User: What is the target, and where does the binder sit on it?

Expert: It is a DUF86 domain-containing protein from Archaeoglobales, possibly a single domain of it. The site spans helices and neighbouring loops, mixing charged side chains with methionines and valines. All structures and binding outcomes here are computed, not measured.

User: The binder is an antibody Fv, with heavy chain HC and light chain LC, each numbered sequentially.

The target sequence: MRESIKLYQHSERLKSEIMIGVRLVKALESLRDEEFDGGSKIVSEFFSALNVEVGIAYNSTKDERFREVYEIFSDVDPVEIDSTMEKLRRAMIIIANCALDAYEDLQRAGLFK

The starting design: VH: QVQLVETGGGLVQPGGSLRLSCEASEITLSDYSMTWVRQAPGKGLEWVSLIRRRGSIHLSDSLKGRFTVSRDNSKNTMNLEMNSLRAGDTAVYYCARTEPLLMDAMDVWGQGTTVTVSS VL: AIQLTQSPSSLSASVGDRVTITCQATHDVLSELNWYQQKPGKAPKLLIYDFNKLHTGVPSRFSGSGFGTTFTFTISSLQPEDIATYFCHQAWSFPQIFGPGTKVEIK

A model of the two together, with the target as the first chain:
């Protein structure tokens, strides 16, 4: 029960944070020249912070899927827009599966109707 | 005010080639992502390709090897080169501006150019 | 590749009716689901982007809802000028895909 609640909470939080990353990368793509260069540095700091949150989720749950996501985000270069978006897509698939597993466990326990 | 105009459509035999162009007014195409979409007679919309502002290209899996998309910044045009054409490529071809901040929605569309592949 | 279905494939309704169209994806597309209107002989027109955001100039009777794999498009009060085919479109994953369309007619 508590383990499923932790998995659910971290997974749902990370889904939201990844969606923020998607919006930031879309915004970065719209920038040009010096603004793109400055924007890419800001987006790089977002991914650094996101990966701290992934590490927290791993340490809290010990679910190896969070270690996999941590590795996906360990080498993000936001200048490479398509590669960065693919990493976000891959991570979202993993996190959504974590959220689904937790949701189903909590649903069996009668917590969701 | 923003207008996209497709040209280059026509009648072609199977195995033939055509080059479509999308010309823009009031905007610089190199500032935007651009999409080709096609629609066979009486059918739905089919995504063909996207060229990103920064130059990366995505193409429908079934069209790889036959179609090529490119941009000519000096003419403010996007082009679709179509080779080894088949009857199934008969369609109206639209170009569209793709807005990343609108989650790749296509907010400006051309009027379309018709490609007919028949013997 | 992600597949989209739409239901119903066609419908007839009276002026003033509430119309609902559902788009279903085989995989999660998050919020990257857009809706287009196409009138006969015309190019498509963007109505709704990012699942529930109204594009500039689109009447407020149009709305979108959903998230992930199931999305709903609603016309709150059908008007004669809304006779068209409506398409959903996912842009989350390549290749991008359109739904097969829903034809809306007036009784």

What happens with LC leucine 30 to tyrosine, together with LC lysine 53 to glutamine?

Expert: This mutant scores level with the start, which remains the running best. In CDR-L1, Leu30 rests on target Met92, and Tyr30 also reaches Met19. LC Trp92 picks up Met19 too, while framework LC Phe67 loses it, so the packing may simply be redistributed. In CDR-L2, Gln53 removes a positive charge near target Arg23 but makes no lasting contact.

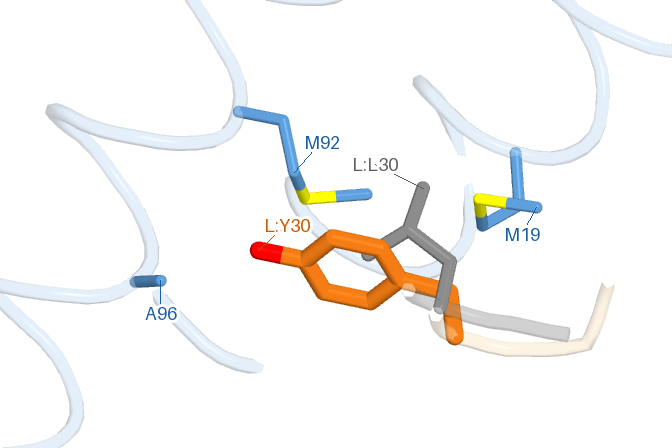
LC leucine 30 to tyrosine, with the old side chain gray, the new one orange, and target Met19, Met92 and Ala96 blue. These views use one predicted model apiece and draw its polar contacts as dashes; the description keeps to bonds found in a majority of the models.

User: What about LC tryptophan 92 to lysine?

Expert: Predicted affinity is far lower. This CDR-L3 tryptophan lies against target Val22, Arg89 and Met92, and its backbone hydrogen-bonds to Arg89. The mutant cannot be placed reliably, so its contacts are unknown. Lysine probably lacks the broad nonpolar face this patch suits, and it would bring positive charge near Arg89.

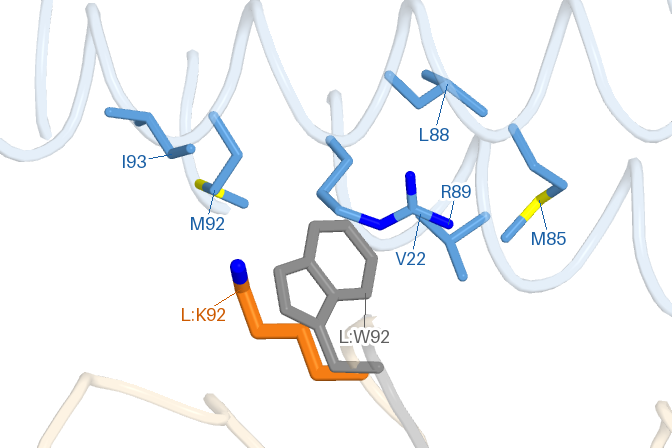
LC tryptophan 92 to lysine, among target Val22, Met85, Leu88, Arg89, Met92 and Ile93.

User: And LC lysine 53 to histidine?

Expert: Predicted affinity is essentially unchanged. Lys53 sits near the like charge of target Arg23, whereas His53 has no persistent partner. As with glutamine, removing that charge brings no evident gain, suggesting the repulsion costs little.

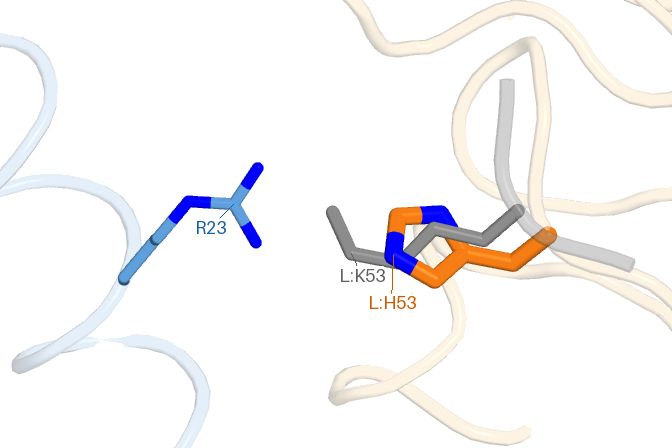
LC lysine 53 to histidine, beside target Arg23.

User: How does HC leucine 101 to tyrosine fare?

Expert: It scores below the running best. Leu101, in CDR-H3, nestles against target Ala27, and no dependable pose emerges with tyrosine. A longer, rigid ring with a hydroxyl may fit poorly so close to the helix.

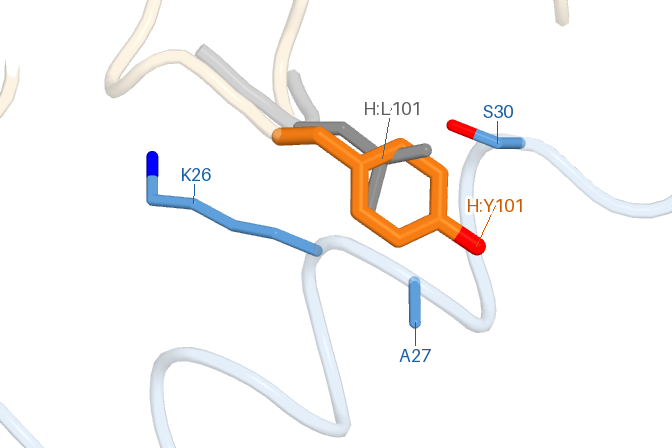
HC leucine 101 to tyrosine, near target Lys26, Ala27 and Ser30.

User: What does HC proline 100 to alanine do?

Expert: The mutant scores on a par with the running best. Ala100 leans on target Lys26 and Glu29 just as proline does, though LC Phe94 loses touch with target Arg89. A small nonpolar side chain seems sufficient here in CDR-H3, even without proline's ring.

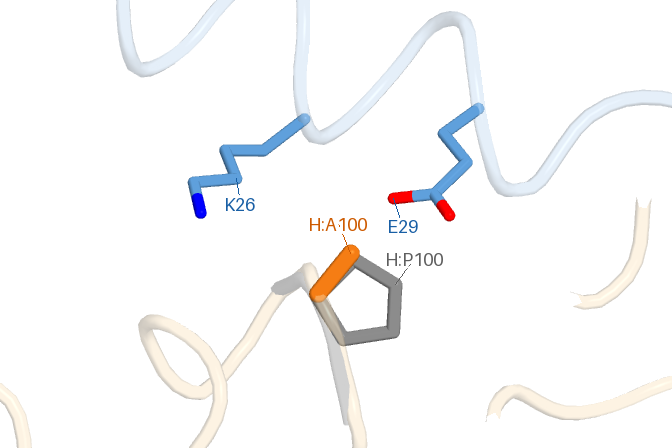
HC proline 100 to alanine, against target Lys26 and Glu29.

User: Suppose HC proline 100 to tyrosine comes with LC tryptophan 92 to glutamine?

Expert: That pair scores far below the running best, and its placement is uncertain. Tyrosine might crowd target Lys26 and Glu29, where proline fits, while glutamine offers little to replace tryptophan's cover over target Val22, Arg89 and Met92. Their separate costs are unknown.

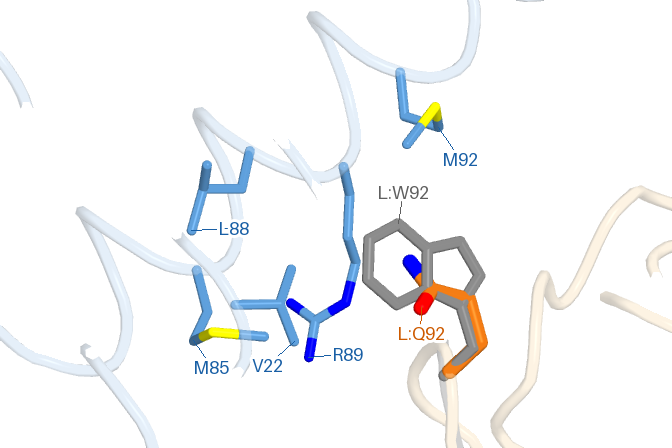
LC tryptophan 92 to glutamine, overlaid on the earlier design's pose, with target Val22, Met85, Leu88, Arg89 and Met92.

User: What about HC methionine 103 to leucine?

Expert: Predicted affinity is lower. Met103, in CDR-H3, lies along target Lys26, and the mutant has no trustworthy pose to compare. Both residues are hydrophobic, so shape may matter: flexible, unbranched methionine could follow the lysine more easily than branched leucine.

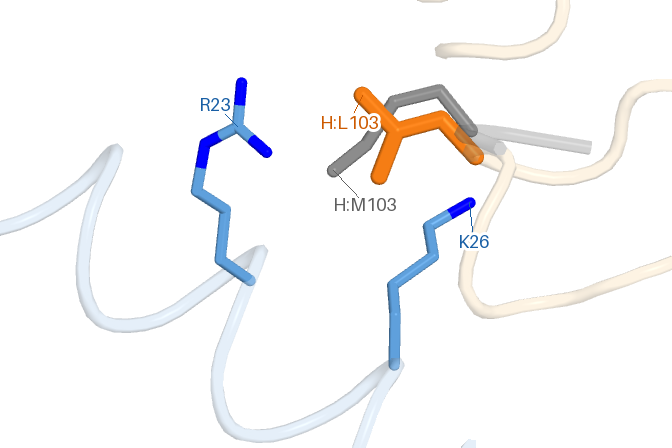
HC methionine 103 to leucine, near target Arg23 and Lys26.

User: And HC leucine 101 to glutamate, with LC tryptophan 92 to glutamine?

Expert: Together they score far below the running best, with no well-defined binding position. Glutamate puts a charge where leucine meets nonpolar target Ala27, and glutamine removes the ring over target Val22, Arg89 and Met92. Every mutant lacking LC Trp92 so far falls steeply, which suggests the ring matters, but glutamate's share cannot be separated.

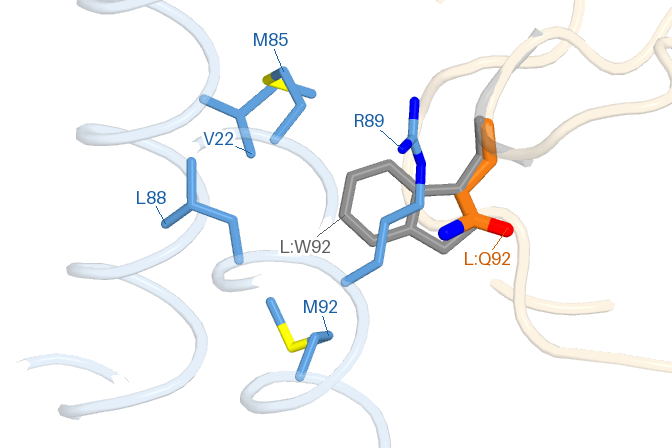
LC tryptophan 92 to glutamine, superimposed on the earlier design's pose, beside target Val22, Met85, Leu88, Arg89 and Met92.

User: How about HC proline 100 to leucine, plus HC aspartate 104 to glutamate?

Expert: The predicted affinity is lower, and the pose is unresolved. Both CDR-H3 positions meet target Lys26, Pro100 by packing and Asp104 through a salt bridge. Leucine adds bulk, and glutamate keeps the charge but extends it. Either could disturb the fit around that lysine.

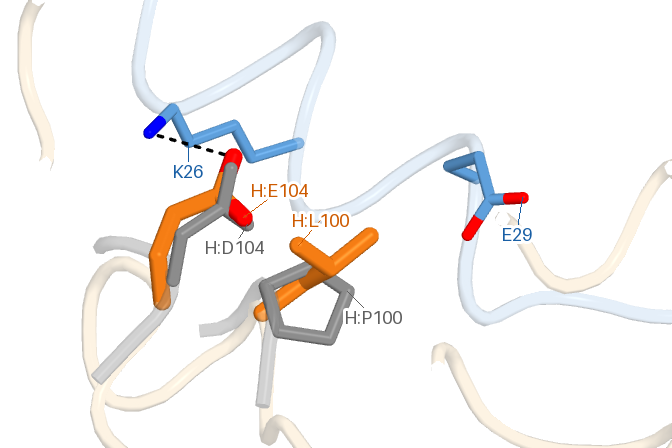
HC proline 100 to leucine and HC aspartate 104 to glutamate, with target Lys26 and Glu29.

User: What comes of HC aspartate 31 to asparagine and HC serine 56 to isoleucine?

Expert: This mutant scores far below the running best. Asp31, in CDR-H1, packs against target Arg32 and forms a salt bridge with it, while Ser56, in CDR-H2, hydrogen-bonds to target Asp82. Asparagine lacks the charge and isoleucine the hydroxyl. Either loss could contribute, though there is no reliable pose to check.

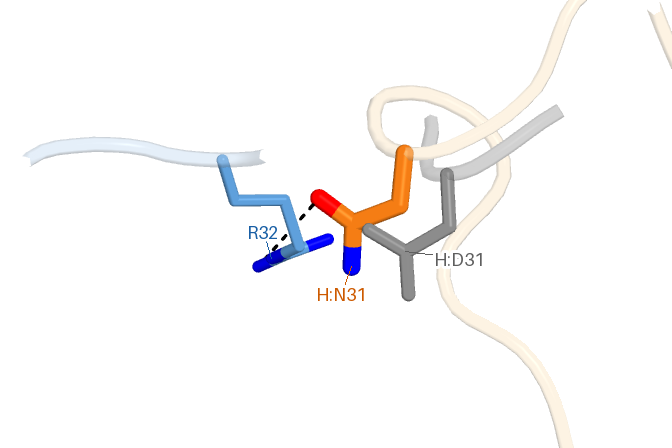
HC aspartate 31 to asparagine, beside target Arg32.

User: And HC serine 56 to glutamate alone?

Expert: Predicted affinity is much lower, and the model finds no convincing placement. Serine's hydrogen bond to target Asp82 gives way to a carboxylate that could repel it. In this design, that exchange appears costly.

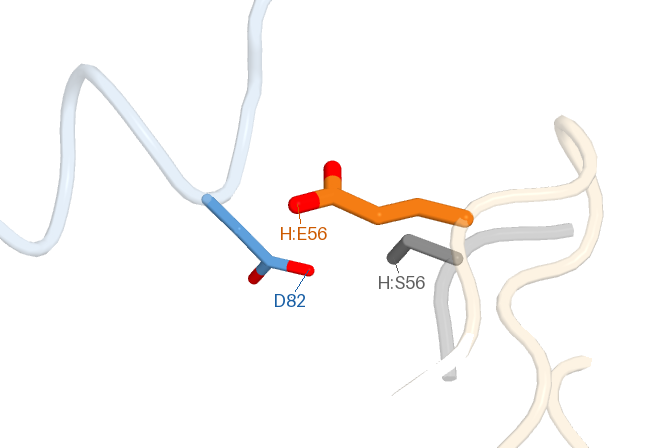
HC serine 56 to glutamate, near target Asp82.

User: What if HC proline 100 to alanine is paired with LC leucine 30 to methionine?

Expert: It scores about even with the start, still the running best. HC Ala100 again keeps target Lys26 and Glu29, and LC Met30 extends from target Met92 to Met19. Meanwhile LC Phe67 leaves Met19 and LC Phe94 leaves target Arg89, so gains and losses may cancel.

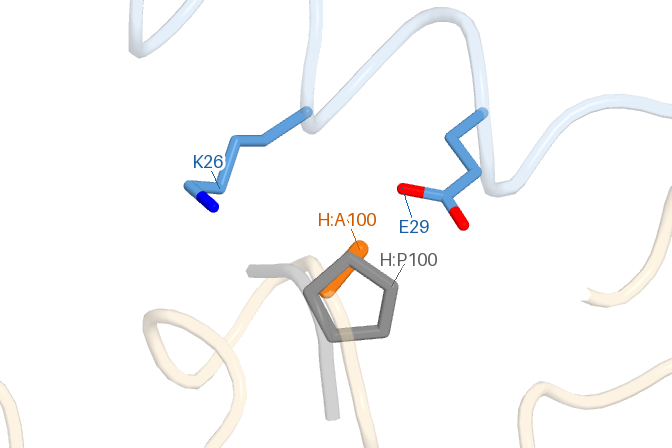
HC proline 100 to alanine, alongside target Lys26 and Glu29.

User: What about HC serine 33 to valine?

Expert: Predicted affinity is far higher, and this mutant becomes the running best. In CDR-H1, serine's hydrogen bond to target Glu29 is replaced by valine packing against that residue. HC Arg52 gains packing on target Ile81 and Asp82, and HC His58 on Asp82. Valine may seat the neighbouring CDR-H2 more snugly. Glu29 already pairs with HC Arg52 in the starting design, which could make the hydroxyl dispensable.

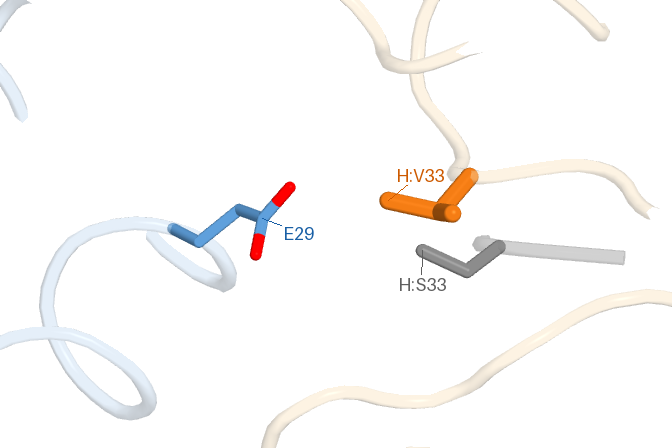
HC serine 33 to valine, against target Glu29.

User: With HC Val33 in place, what does HC serine 56 to glutamate do?

Expert: This time it scores level with the running best, so it is not kept. Glu56 gives up the hydrogen bond to target Asp82 but packs against it, near the like charge of target Glu80. The edit that cost so much before is tolerated, perhaps because Val33 steadies the interface. Charge alone cannot explain both outcomes.

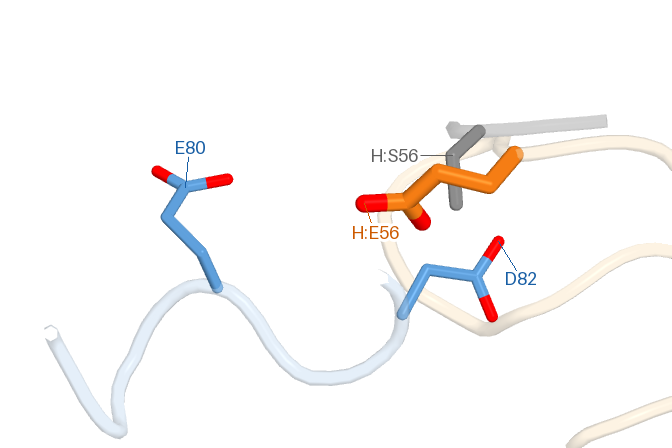
HC serine 56 to glutamate, with target Glu80 and Asp82.

User: And LC glutamate 32 to methionine, with LC asparagine 52 to serine?

Expert: The pair scores above the running best, and both edits carry forward. In CDR-L1, Glu32's salt bridge to target Lys26 disappears, and Met32 only grazes Val22 and Lys26. LC position 52, in CDR-L2, has no stable contact either way, and HC Arg52 now lies near the like charge of Lys26. These contacts do not explain the gain. Shedding a partly buried charge might help, but neither edit is tested alone.

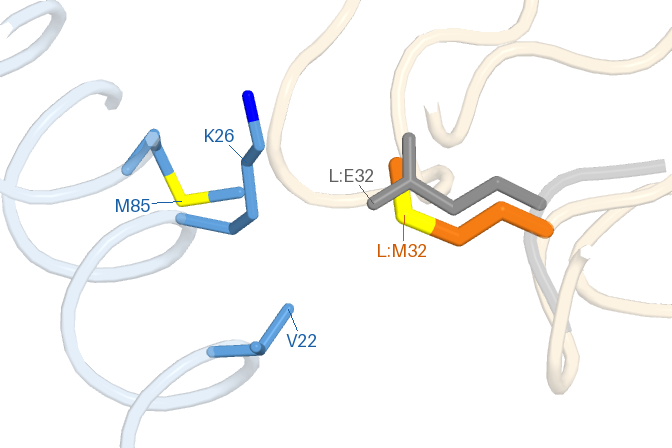
LC glutamate 32 to methionine, near target Val22, Lys26 and Met85.

User: What about HC serine 56 to glutamate, now with LC leucine 30 to phenylalanine?

Expert: Predicted affinity is higher, making this the running best with both edits kept. LC Leu30 by now touches target Met19 and Met92, and Phe30 retains both with a ring that may suit methionine's sulfur. HC Glu56 again trades its predecessor's hydrogen bond for packing on target Asp82, close to Glu80. HC Arg54 gains a hydrogen bond to the backbone of target Val79, while HC Met103 leaves target Lys26. Neither edit is isolated on this background, so the credit stays with the pair.

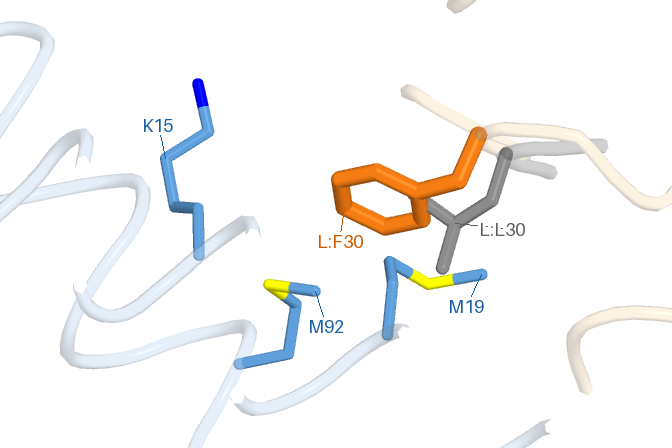
LC leucine 30 to phenylalanine, beside target Lys15, Met19 and Met92.

User: How do HC arginine 54 to lysine and LC serine 93 to glutamine fare?

Expert: They leave predicted affinity about the same and are not kept. In CDR-H2, Lys54 preserves the salt bridge to target Glu80 but loses the hydrogen bond to Val79's backbone. In CDR-L3, Ser93 skims target Arg89, and Gln93 lightly brushes Arg89 and Ile93. Keeping the positive charge at HC 54 may be enough.

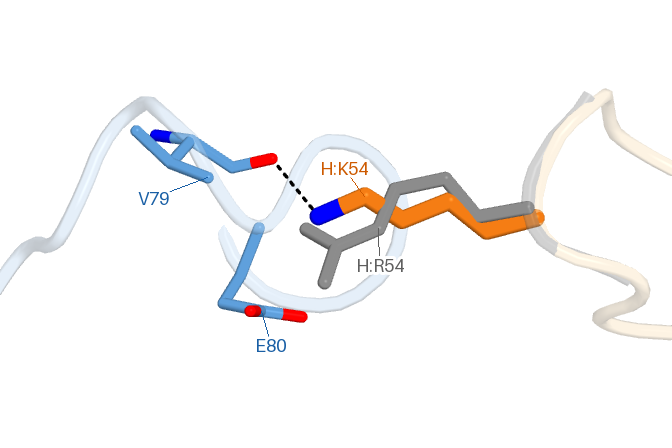
HC arginine 54 to lysine, with target Val79 and Glu80.

User: And LC phenylalanine 94 to leucine?

Expert: It scores below the running best. Phe94, in CDR-L3, lies against target Arg89, whereas leucine holds no steady contact, and HC Val33 also loses target Glu29. A flat ring probably suits arginine better. Still, earlier mutants lose the Phe94 contact without a net penalty, so the wider shift may matter too.

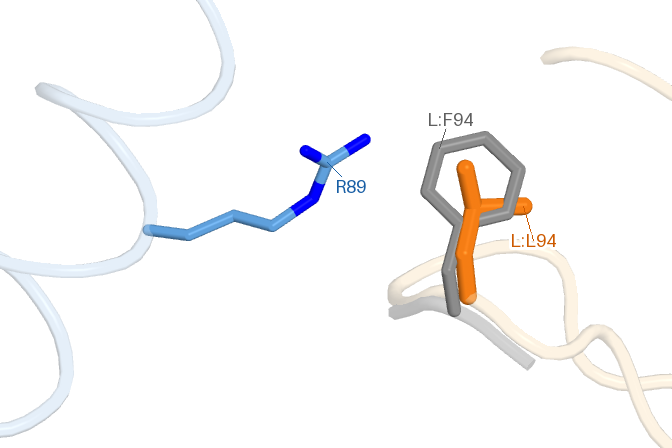
LC phenylalanine 94 to leucine, beside target Arg89.

User: Which design is best overall?

Expert: The one carrying HC Val33 and Glu56 with LC Phe30, Met32 and Ser52. It scores far above the start, and its interface is modelled with confidence.

Its sequence: VH: QVQLVETGGGLVQPGGSLRLSCEASEITLSDYVMTWVRQAPGKGLEWVSLIRRRGEIHLSDSLKGRFTVSRDNSKNTMNLEMNSLRAGDTAVYYCARTEPLLMDAMDVWGQGTTVTVSS VL: AIQLTQSPSSLSASVGDRVTITCQATHDVFSMLNWYQQKPGKAPKLLIYDFSKLHTGVPSRFSGSGFGTTFTFTISSLQPEDIATYFCHQAWSFPQIFGPGTKVEIK

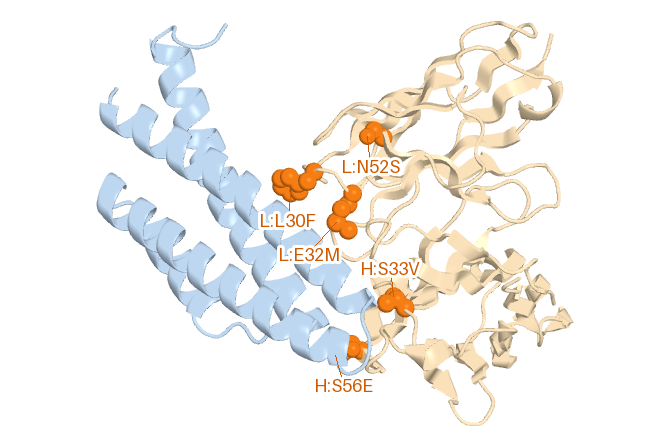
The whole final complex, with the target pale blue, the binder pale orange, and side chains that differ from the start as orange spheres.

User: So what does this target want from a binder?

Expert: The predictions favor aromatic cover for its nonpolar and arginine surfaces: LC Trp92 over target Val22, Arg89 and Met92, LC Phe94 against Arg89, and, less certainly, LC Phe30 over Met19 and Met92. Valine at HC 33, against target Glu29, gives the clearest single gain. CDR-H3 seems to prefer a small residue at HC 100, leucine at 101 and methionine at 103.

The best model also pairs opposite charges, though these are not tested singly. HC Asp31 meets target Arg32, HC Asp104 meets Lys26, and LC Asp50 meets Arg23. HC Arg52 bridges to target Glu29 and Asp82, and a positive residue at HC 54 meets Glu80.

The predictions argue against polar replacements for LC Trp92, tyrosine at HC 101, and leucine at HC 103 or LC 94. Removing the charge at LC 53 offers little. Glutamate at HC 56 is best avoided without supporting changes, since it is tolerated only in designs carrying HC Val33.